# Designing a minibinder against a clostridial DUF2922 protein

The target was a DUF2922 domain-containing protein from Clostridia.

Target sequence: MLSKRLELIFQNASGRRITLTVQDPRADLTSGEVQATMEFILSRNIFTSSGGDLVAIAGARVVSREITDLITV

Starting binder: QKSKILDFLFEIVVSLFLQLAERKDGEKLDVDDDLLFSFFEKMAKDEDARDIFKKLFSMAKSSGDGEVKKDSLLKILEENKDTFIKVFEQ

The predicted pose of the binder on its target:
Amino acid sequence: MLSKRLELIFQNASGRRITLTVQDPRADLTSGEVQATMEFILSRNIFTSSGGDLVAIAGARVVSREITDLITV
Amino acid sequence: QKSKILDFLFEIVVSLFLQLAERKDGEKLDVDDDLLFSFFEKMAKDEDARDIFKKLFSMAKSSGDGEVKKDSLLKILEENKDTFIKVFEQ
Repeated sequence: MLSKRLELIFQNASGRRITLTVQDPRADLTSGEVQATMEFILSRNIFTSSGGDLVAIAGARVVSREITDLITV
Repeated sequence: QKSKILDFLFEIVVSLFLQLAERKDGEKLDVDDDLLFSFFEKMAKDEDARDIFKKLFSMAKSSGDGEVKKDSLLKILEENKDTFIKVFEQ
């Protein structure tokens, strides 16, 4: 079984990293789309945190996990 | 393009509510609850959005079958996408 999650990583005003996770992201999602959306989130303060507003992009990545069952019961 | 940004942002919001619906009592999300609370505060400024958000949040946190909750959340989210887009553009 293959599963993917997209991690959108921001830094807040207190210096902490805040990660927004999207499960099973679209296969056609581009890095340009991701970056533009993260910039929109920052500029419009769409999301914030208890440690302050999000102030910077810290990264974005797709994390893939593959499970191969060797024995199935 | 701005329409692609807004569509993806809506997808992020959908994912957050689905993640909240999967959370067991006492578990924390991978994302901080504070982000959901801050988003709720923005939604509360718009009366239509406030009512939708209250319904979604209550449904996501309710006890019950996770698949039934997810189906109900998806329906309400998709039915009200335009309201979310309006909030994003404020």

All structures and outcomes here came from model predictions, not experiments.

## The binder's first two helices

The first mutant combined Leu9Ser and Leu35His in the binder, and it ranked far lower than the start, our working design. The model could not place it reliably. Leu9, in the first helix, had rested against target Phe40, Ile41, Ile46 and Phe47, and Leu35, in the second, against target Ile18, Leu20 and Phe47. Serine is small and polar, so losing the cover over Leu9's greasy patch was a plausible cause, though either mutation could have contributed.

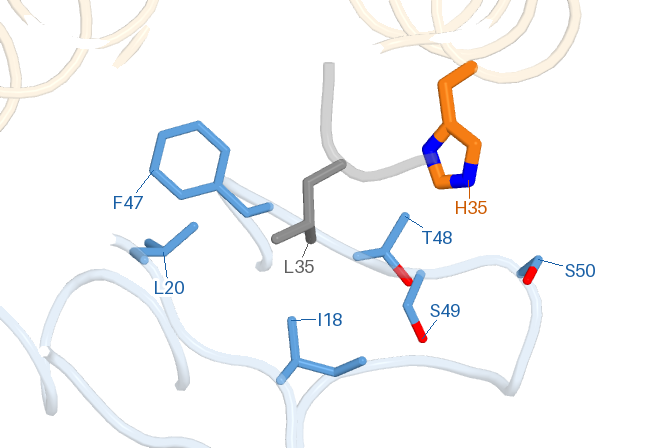
Leu35His, laid onto the earlier pose near target Ile18, Leu20 and Phe47, with the old side chain gray, the new one orange and target residues blue. These views use one predicted model apiece and draw its polar contacts as dashes; only those that persist from model to model count as bonds in the text.

With Lys4Glu, Ile12Tyr and Asp32Tyr, predicted binding was sharply reduced. Again no dependable pose emerged. Lys4 had only grazed the target and Asp32 had no lasting contact, but Ile12 had nestled among target Leu8, Val22 and Phe47, where tyrosine may have been too bulky.

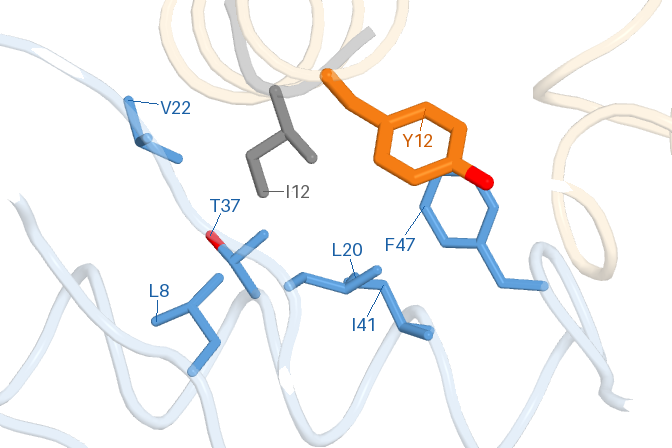
Ile12Tyr, laid onto the earlier pose among target Leu8, Leu20, Val22 and Phe47.

Lys4Ala, Asp7Thr and Ser15Thr together came out far behind in the prediction. Ala4 settled against target Glu33, and position 7 stayed out of contact. Ser15, in the first helix, had hydrogen-bonded to the target backbone at Thr21 and Gln23, whereas threonine kept only the packing against target Val22. Binder Gln19 also lost its bond to that strand, suggesting that the extra methyl group disturbed a close polar fit.

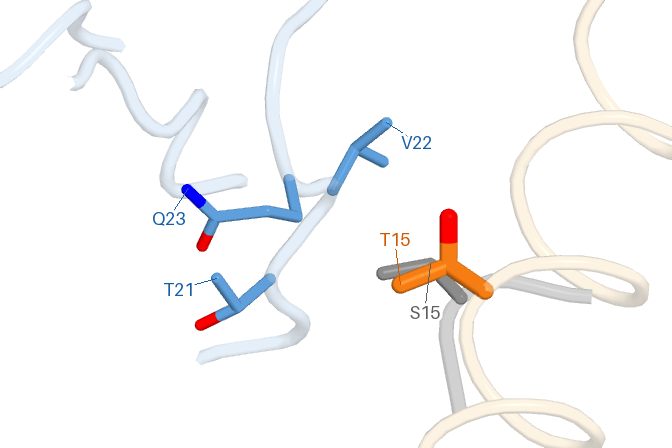
Ser15Thr beside target Thr21, Val22 and Gln23.

The mutant with Lys4Ile, Leu16Phe and Leu35Val was predicted to bind more weakly. Ile4 reached target Glu33, and Val35 kept target Ile18 and Leu20 while forming a backbone bond with target Thr48. However, both Phe16 and Val35 lost the leucines' contact with target Phe47, and binder Glu11 lost its salt bridge to target Arg26. Those losses may have outweighed the gains.

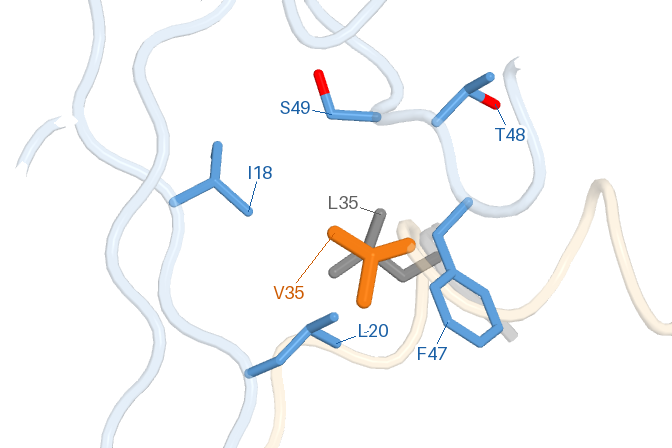
Leu35Val with target Ile18, Leu20, Phe47, Thr48 and Ser49.

## The pocket around target Leu6 and Leu29

Next came Leu6Ala, Phe8Tyr and Val13Leu, which ranked much lower. The pose was too uncertain to read. In the working design, binder Leu6 lay on target Phe40, Val13 brushed target Phe47, and Phe8 occupied a pocket of target Leu6, Leu29, Val34 and Thr37. Alanine offers less hydrophobic surface, and tyrosine brings a hydroxyl that is costly to bury.

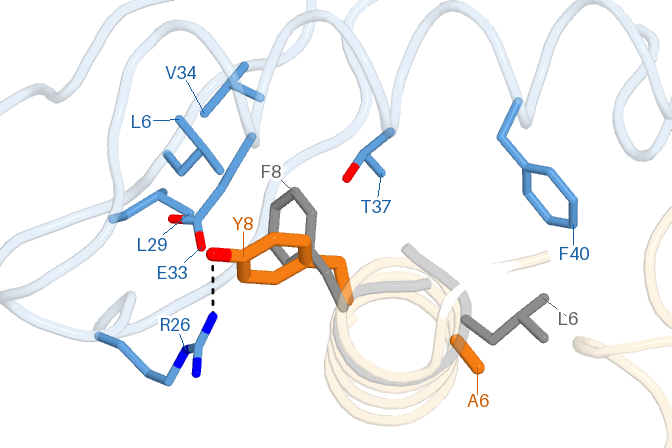
Phe8Tyr and Leu6Ala with target Leu6, Leu29, Val34, Thr37 and Phe40.

Pairing Phe8Tyr with Val13Met also left predicted binding greatly reduced. Tyr8 exchanged target Val34 for Val22, and Met13 found no stable partner. Binder Leu9 lost target Phe47, and Ser15 lost its bond to target Gln23. Tyrosine may have shifted the helix, but it was never tested alone.

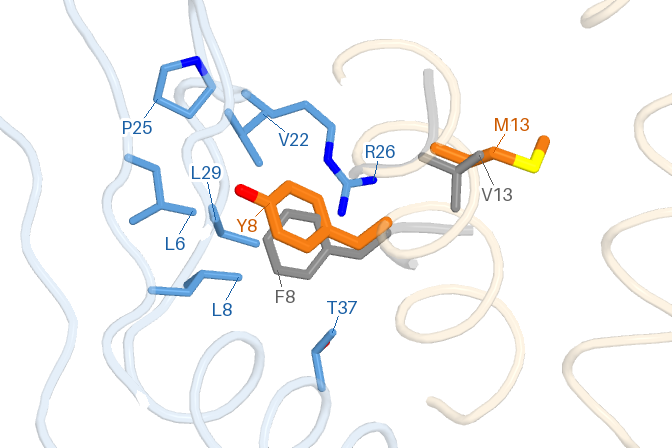
Phe8Tyr and Val13Met with target Leu6, Leu8, Val22, Leu29 and Thr37.

## The target's helix, strand and Thr48 loop

A mutant carrying Ile5Val and Leu35Asn ranked higher, and it became the working design. Val5 touched the same target residues as isoleucine had: Ala36, Thr37 and Phe40. Asn35 gave up leucine's hydrophobic contacts and hydrogen-bonded to Thr48, in a target loop whose polar groups could suit an amide. Binder Val13 now packed against target Phe47, and Asp30 reached target Ile18 and Thr19. The credit could not be divided between the mutations.

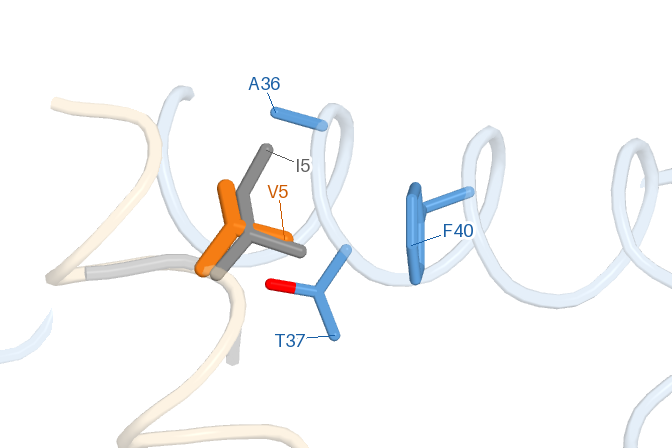
Ile5Val against target Ala36, Thr37 and Phe40.

Adding Phe8Leu, Ile12Val and Gln19Glu improved predicted binding, and all three were carried into the working design. Leu8 retained phenylalanine's partners in the pocket. Val12 kept target Val22 and Phe47 while trading target Leu8 for Leu20. Glu19 bonded to the side chain of target Thr21, where glutamine had used the backbone. Smaller hydrophobic residues may have let the first helix seat better, although no mutation was isolated.

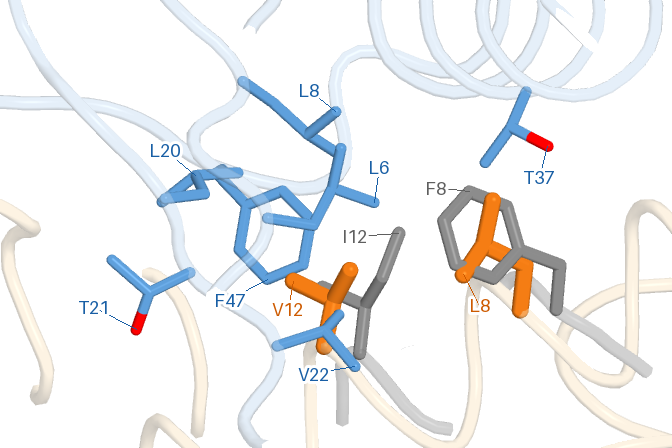
Phe8Leu and Ile12Val with target Leu6, Leu8, Leu20, Val22, Thr37 and Phe47.

The combination of Asp7Thr, Ser15Thr and Asp34Ala was predicted to bind much more weakly. Positions 7 and 34 had no regular partner before or after. Thr15 leaned on target Thr21 and Val22 and bonded to the backbone of target Gln23, replacing serine's bond to Thr21. Binder Val13 and Val31 both lost target Phe47, so the disturbance seemed to spread.

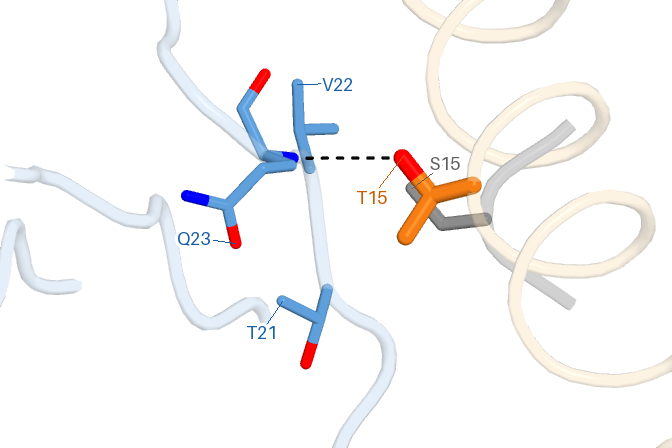
Ser15Thr next to target Thr21, Val22 and Gln23.

Asn35Leu, Met43Tyr and Asp71Glu put the design far behind in the prediction. Leucine regained its old hydrophobic partners but gave up the hydrogen bond to target Thr48. Tyr43 engaged target Ile46, whereas methionine had only skimmed target Arg44, and position 71 remained out of contact. The first helix lost contacts with target Leu6, Phe40 and Phe47, so extra packing by the second helix may have come at its expense.

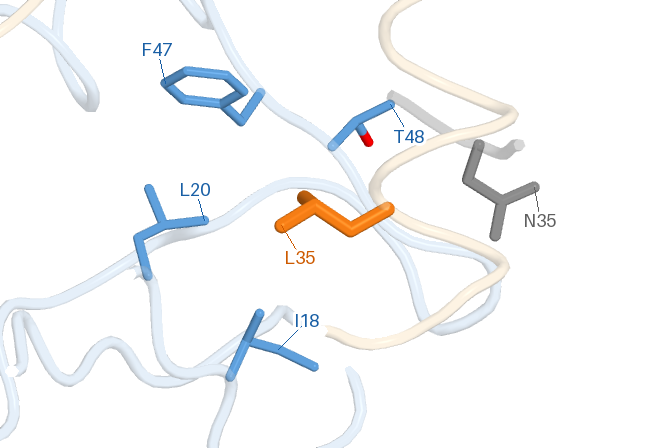
Asn35Leu with target Ile18, Leu20, Phe47 and Thr48, the old binder laid onto the new pose.

## The periphery and the edges of the interface

Predicted binding was essentially unchanged by Asp65Asn and Thr83Lys. These positions, in a binder loop and the fourth helix, made no sustained target contact in either form. The working design stayed as it was.

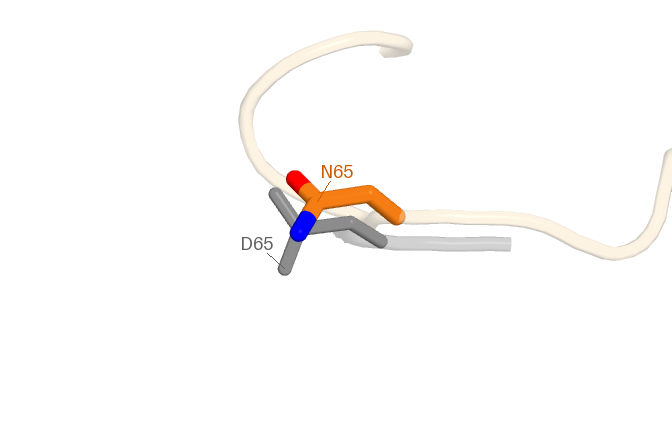
Asp65Asn, with no target residue close enough to draw.

Ser15Thr with Asp34Ala ranked far lower. The pose moved, Thr15 again bonded to the backbone of target Gln23 instead of Thr21, and Ala34 only grazed the target's Thr48 loop. Binder Leu6 lost target Phe40, and Val31 lost target Phe47. Every Ser15Thr mutant had thus lost the backbone bond to Thr21 and fallen well behind, which implicated threonine without isolating it.

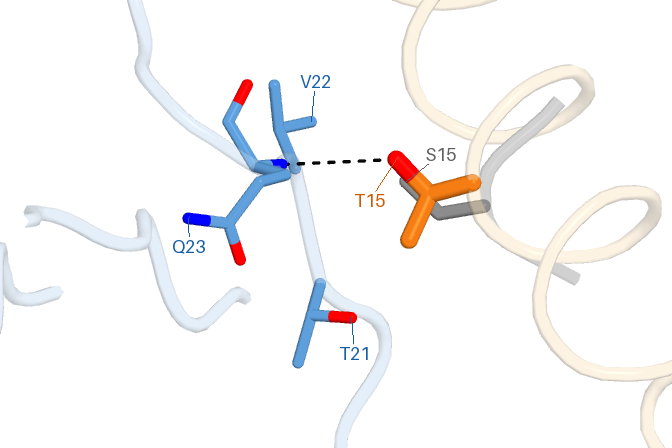
Ser15Thr alongside target Thr21, Val22 and Gln23.

For Lys28Asp with Asn35Leu, the model predicted much weaker binding. Loop position 28 stayed clear of the target. Leu35 packed against target Ile18, Leu20 and Ser49 and bonded to Thr48 through its backbone only, while binder Leu6 and Val31 lost target Phe40 and Phe47, respectively. Both returns to leucine therefore pointed toward asparagine as the better fit.

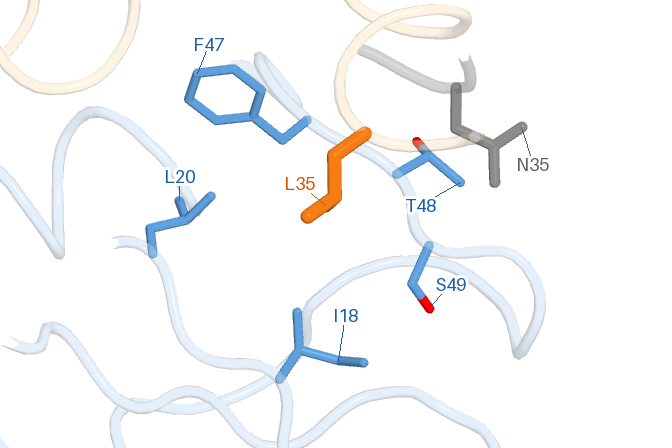
Asn35Leu with target Ile18, Leu20, Phe47, Thr48 and Ser49, the old binder laid onto the new pose.

The mutant bearing Arg23Tyr and Phe37Asp came out a long way behind in the prediction. Neither position held a target contact before or after, yet the pose shifted and binder Val13 and Val31 left target Phe47. Direct contacts did not explain this; a charge replacing phenylalanine in the second helix may have unsettled the binder's own fold.

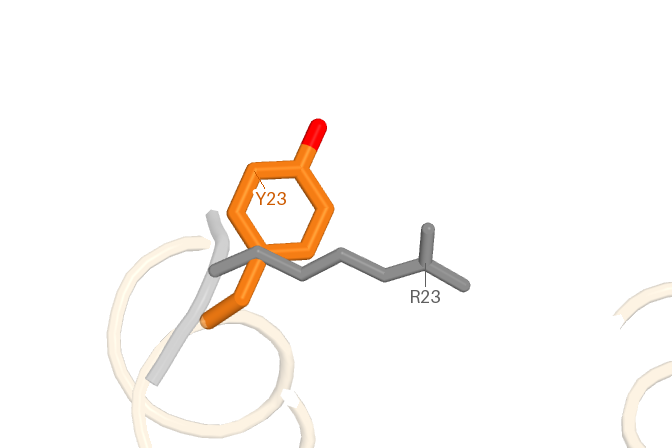
Arg23Tyr, with no target residue near enough to show.

Asn35Asp and Glu89Pro reduced predicted binding substantially. Position 89 only brushed target Arg44 in either form. Asp35 left target Thr48 for Ser49 and Ser50, and the pose moved, again separating binder Val13 and Val31 from target Phe47. Aspartate lacks asparagine's side-chain hydrogen-bond donor, which may have mattered, though proline could also have distorted the end of the fourth helix.

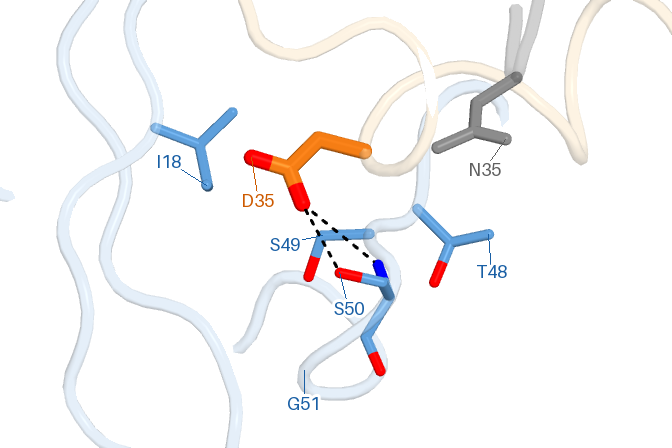
Asn35Asp near target Thr48, Ser49 and Ser50, the old binder laid onto the new pose.

With Lys2Met, Val13Ile and Asp32Leu, the design ranked lower. Met2 gained a contact with target Phe40, and Ile13 kept valine's contact with target Phe47. In the binder's loop, however, Leu32 lost aspartate's backbone bond to target Thr48 and its packing against Ser49. Binder Asn35 lost Thr48 too, suggesting that this edge had loosened.

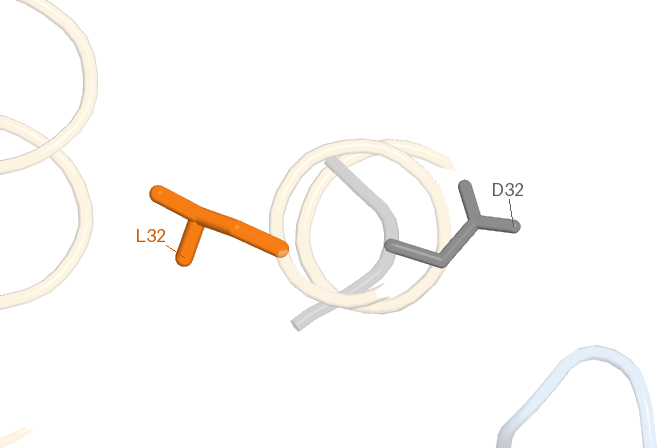
Asp32Leu, the old binder laid onto the new pose, with no target residue within drawing range.

Ala44Ser and Ser58Asp were together predicted to bind more weakly. Neither site, one in a loop and one in the third helix, engaged the target before or after. Binder Asn35 still touched target Thr48 but no longer hydrogen-bonded to it, an indirect change that the contacts left unexplained.

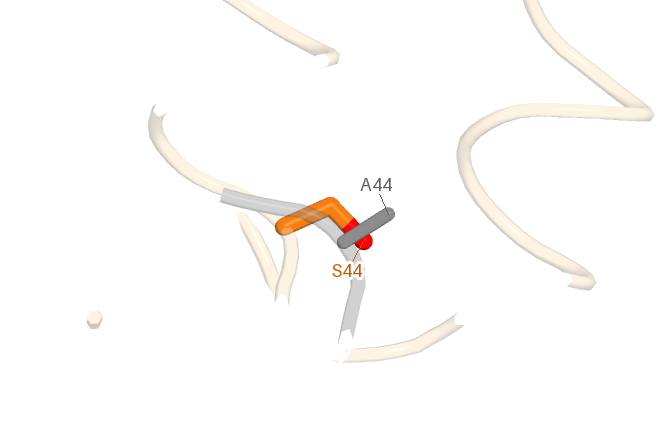
Ala44Ser, with no target residue close enough to appear.

## What the predictions favored

The best design overall carried Ile5Val, Phe8Leu, Ile12Val, Gln19Glu and Leu35Asn. It ranked higher than the start, and its interface was predicted with confidence.

Final binder: QKSKVLDLLFEVVVSLFLELAERKDGEKLDVDDDNLFSFFEKMAKDEDARDIFKKLFSMAKSSGDGEVKKDSLLKILEENKDTFIKVFEQ

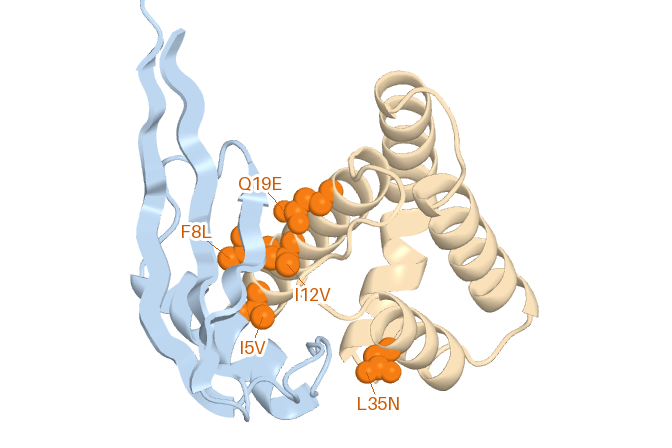
The final complex, with the target pale blue, the binder pale orange and side chains that differ from the start as orange spheres.

Because mutations came in groups, the preferences at single positions remained inferences. The predictions favored a first helix with modestly sized aliphatic side chains: binder Val5 and Leu6 against target Phe40, Leu8 in the pocket by target Leu6 and Leu29, and Leu9, Val12, Val13 and Leu16 around target Phe47. Binder Val31 and Leu36 added cover over Phe47, while Phe39 and Phe88 rested on target Ile46 and Phe40, respectively.

At the edges, the predictions favored specific hydrogen bonds: a small Ser15 and a polar Glu19 to target Thr21, and Asn35 and the backbone of Asp32 to target Thr48. The binder's C-terminal backbone also bonded to target Arg44.

The predictions argued against tyrosine at binder positions 8 and 12, serine at 9, larger residues at 13, threonine at 15, and replacing Asn35 with leucine or aspartate. Even mutations away from the interface could lower the ranking, and added contacts did not help when the hold on target Phe47 or the hydrogen bonds at the edges slipped.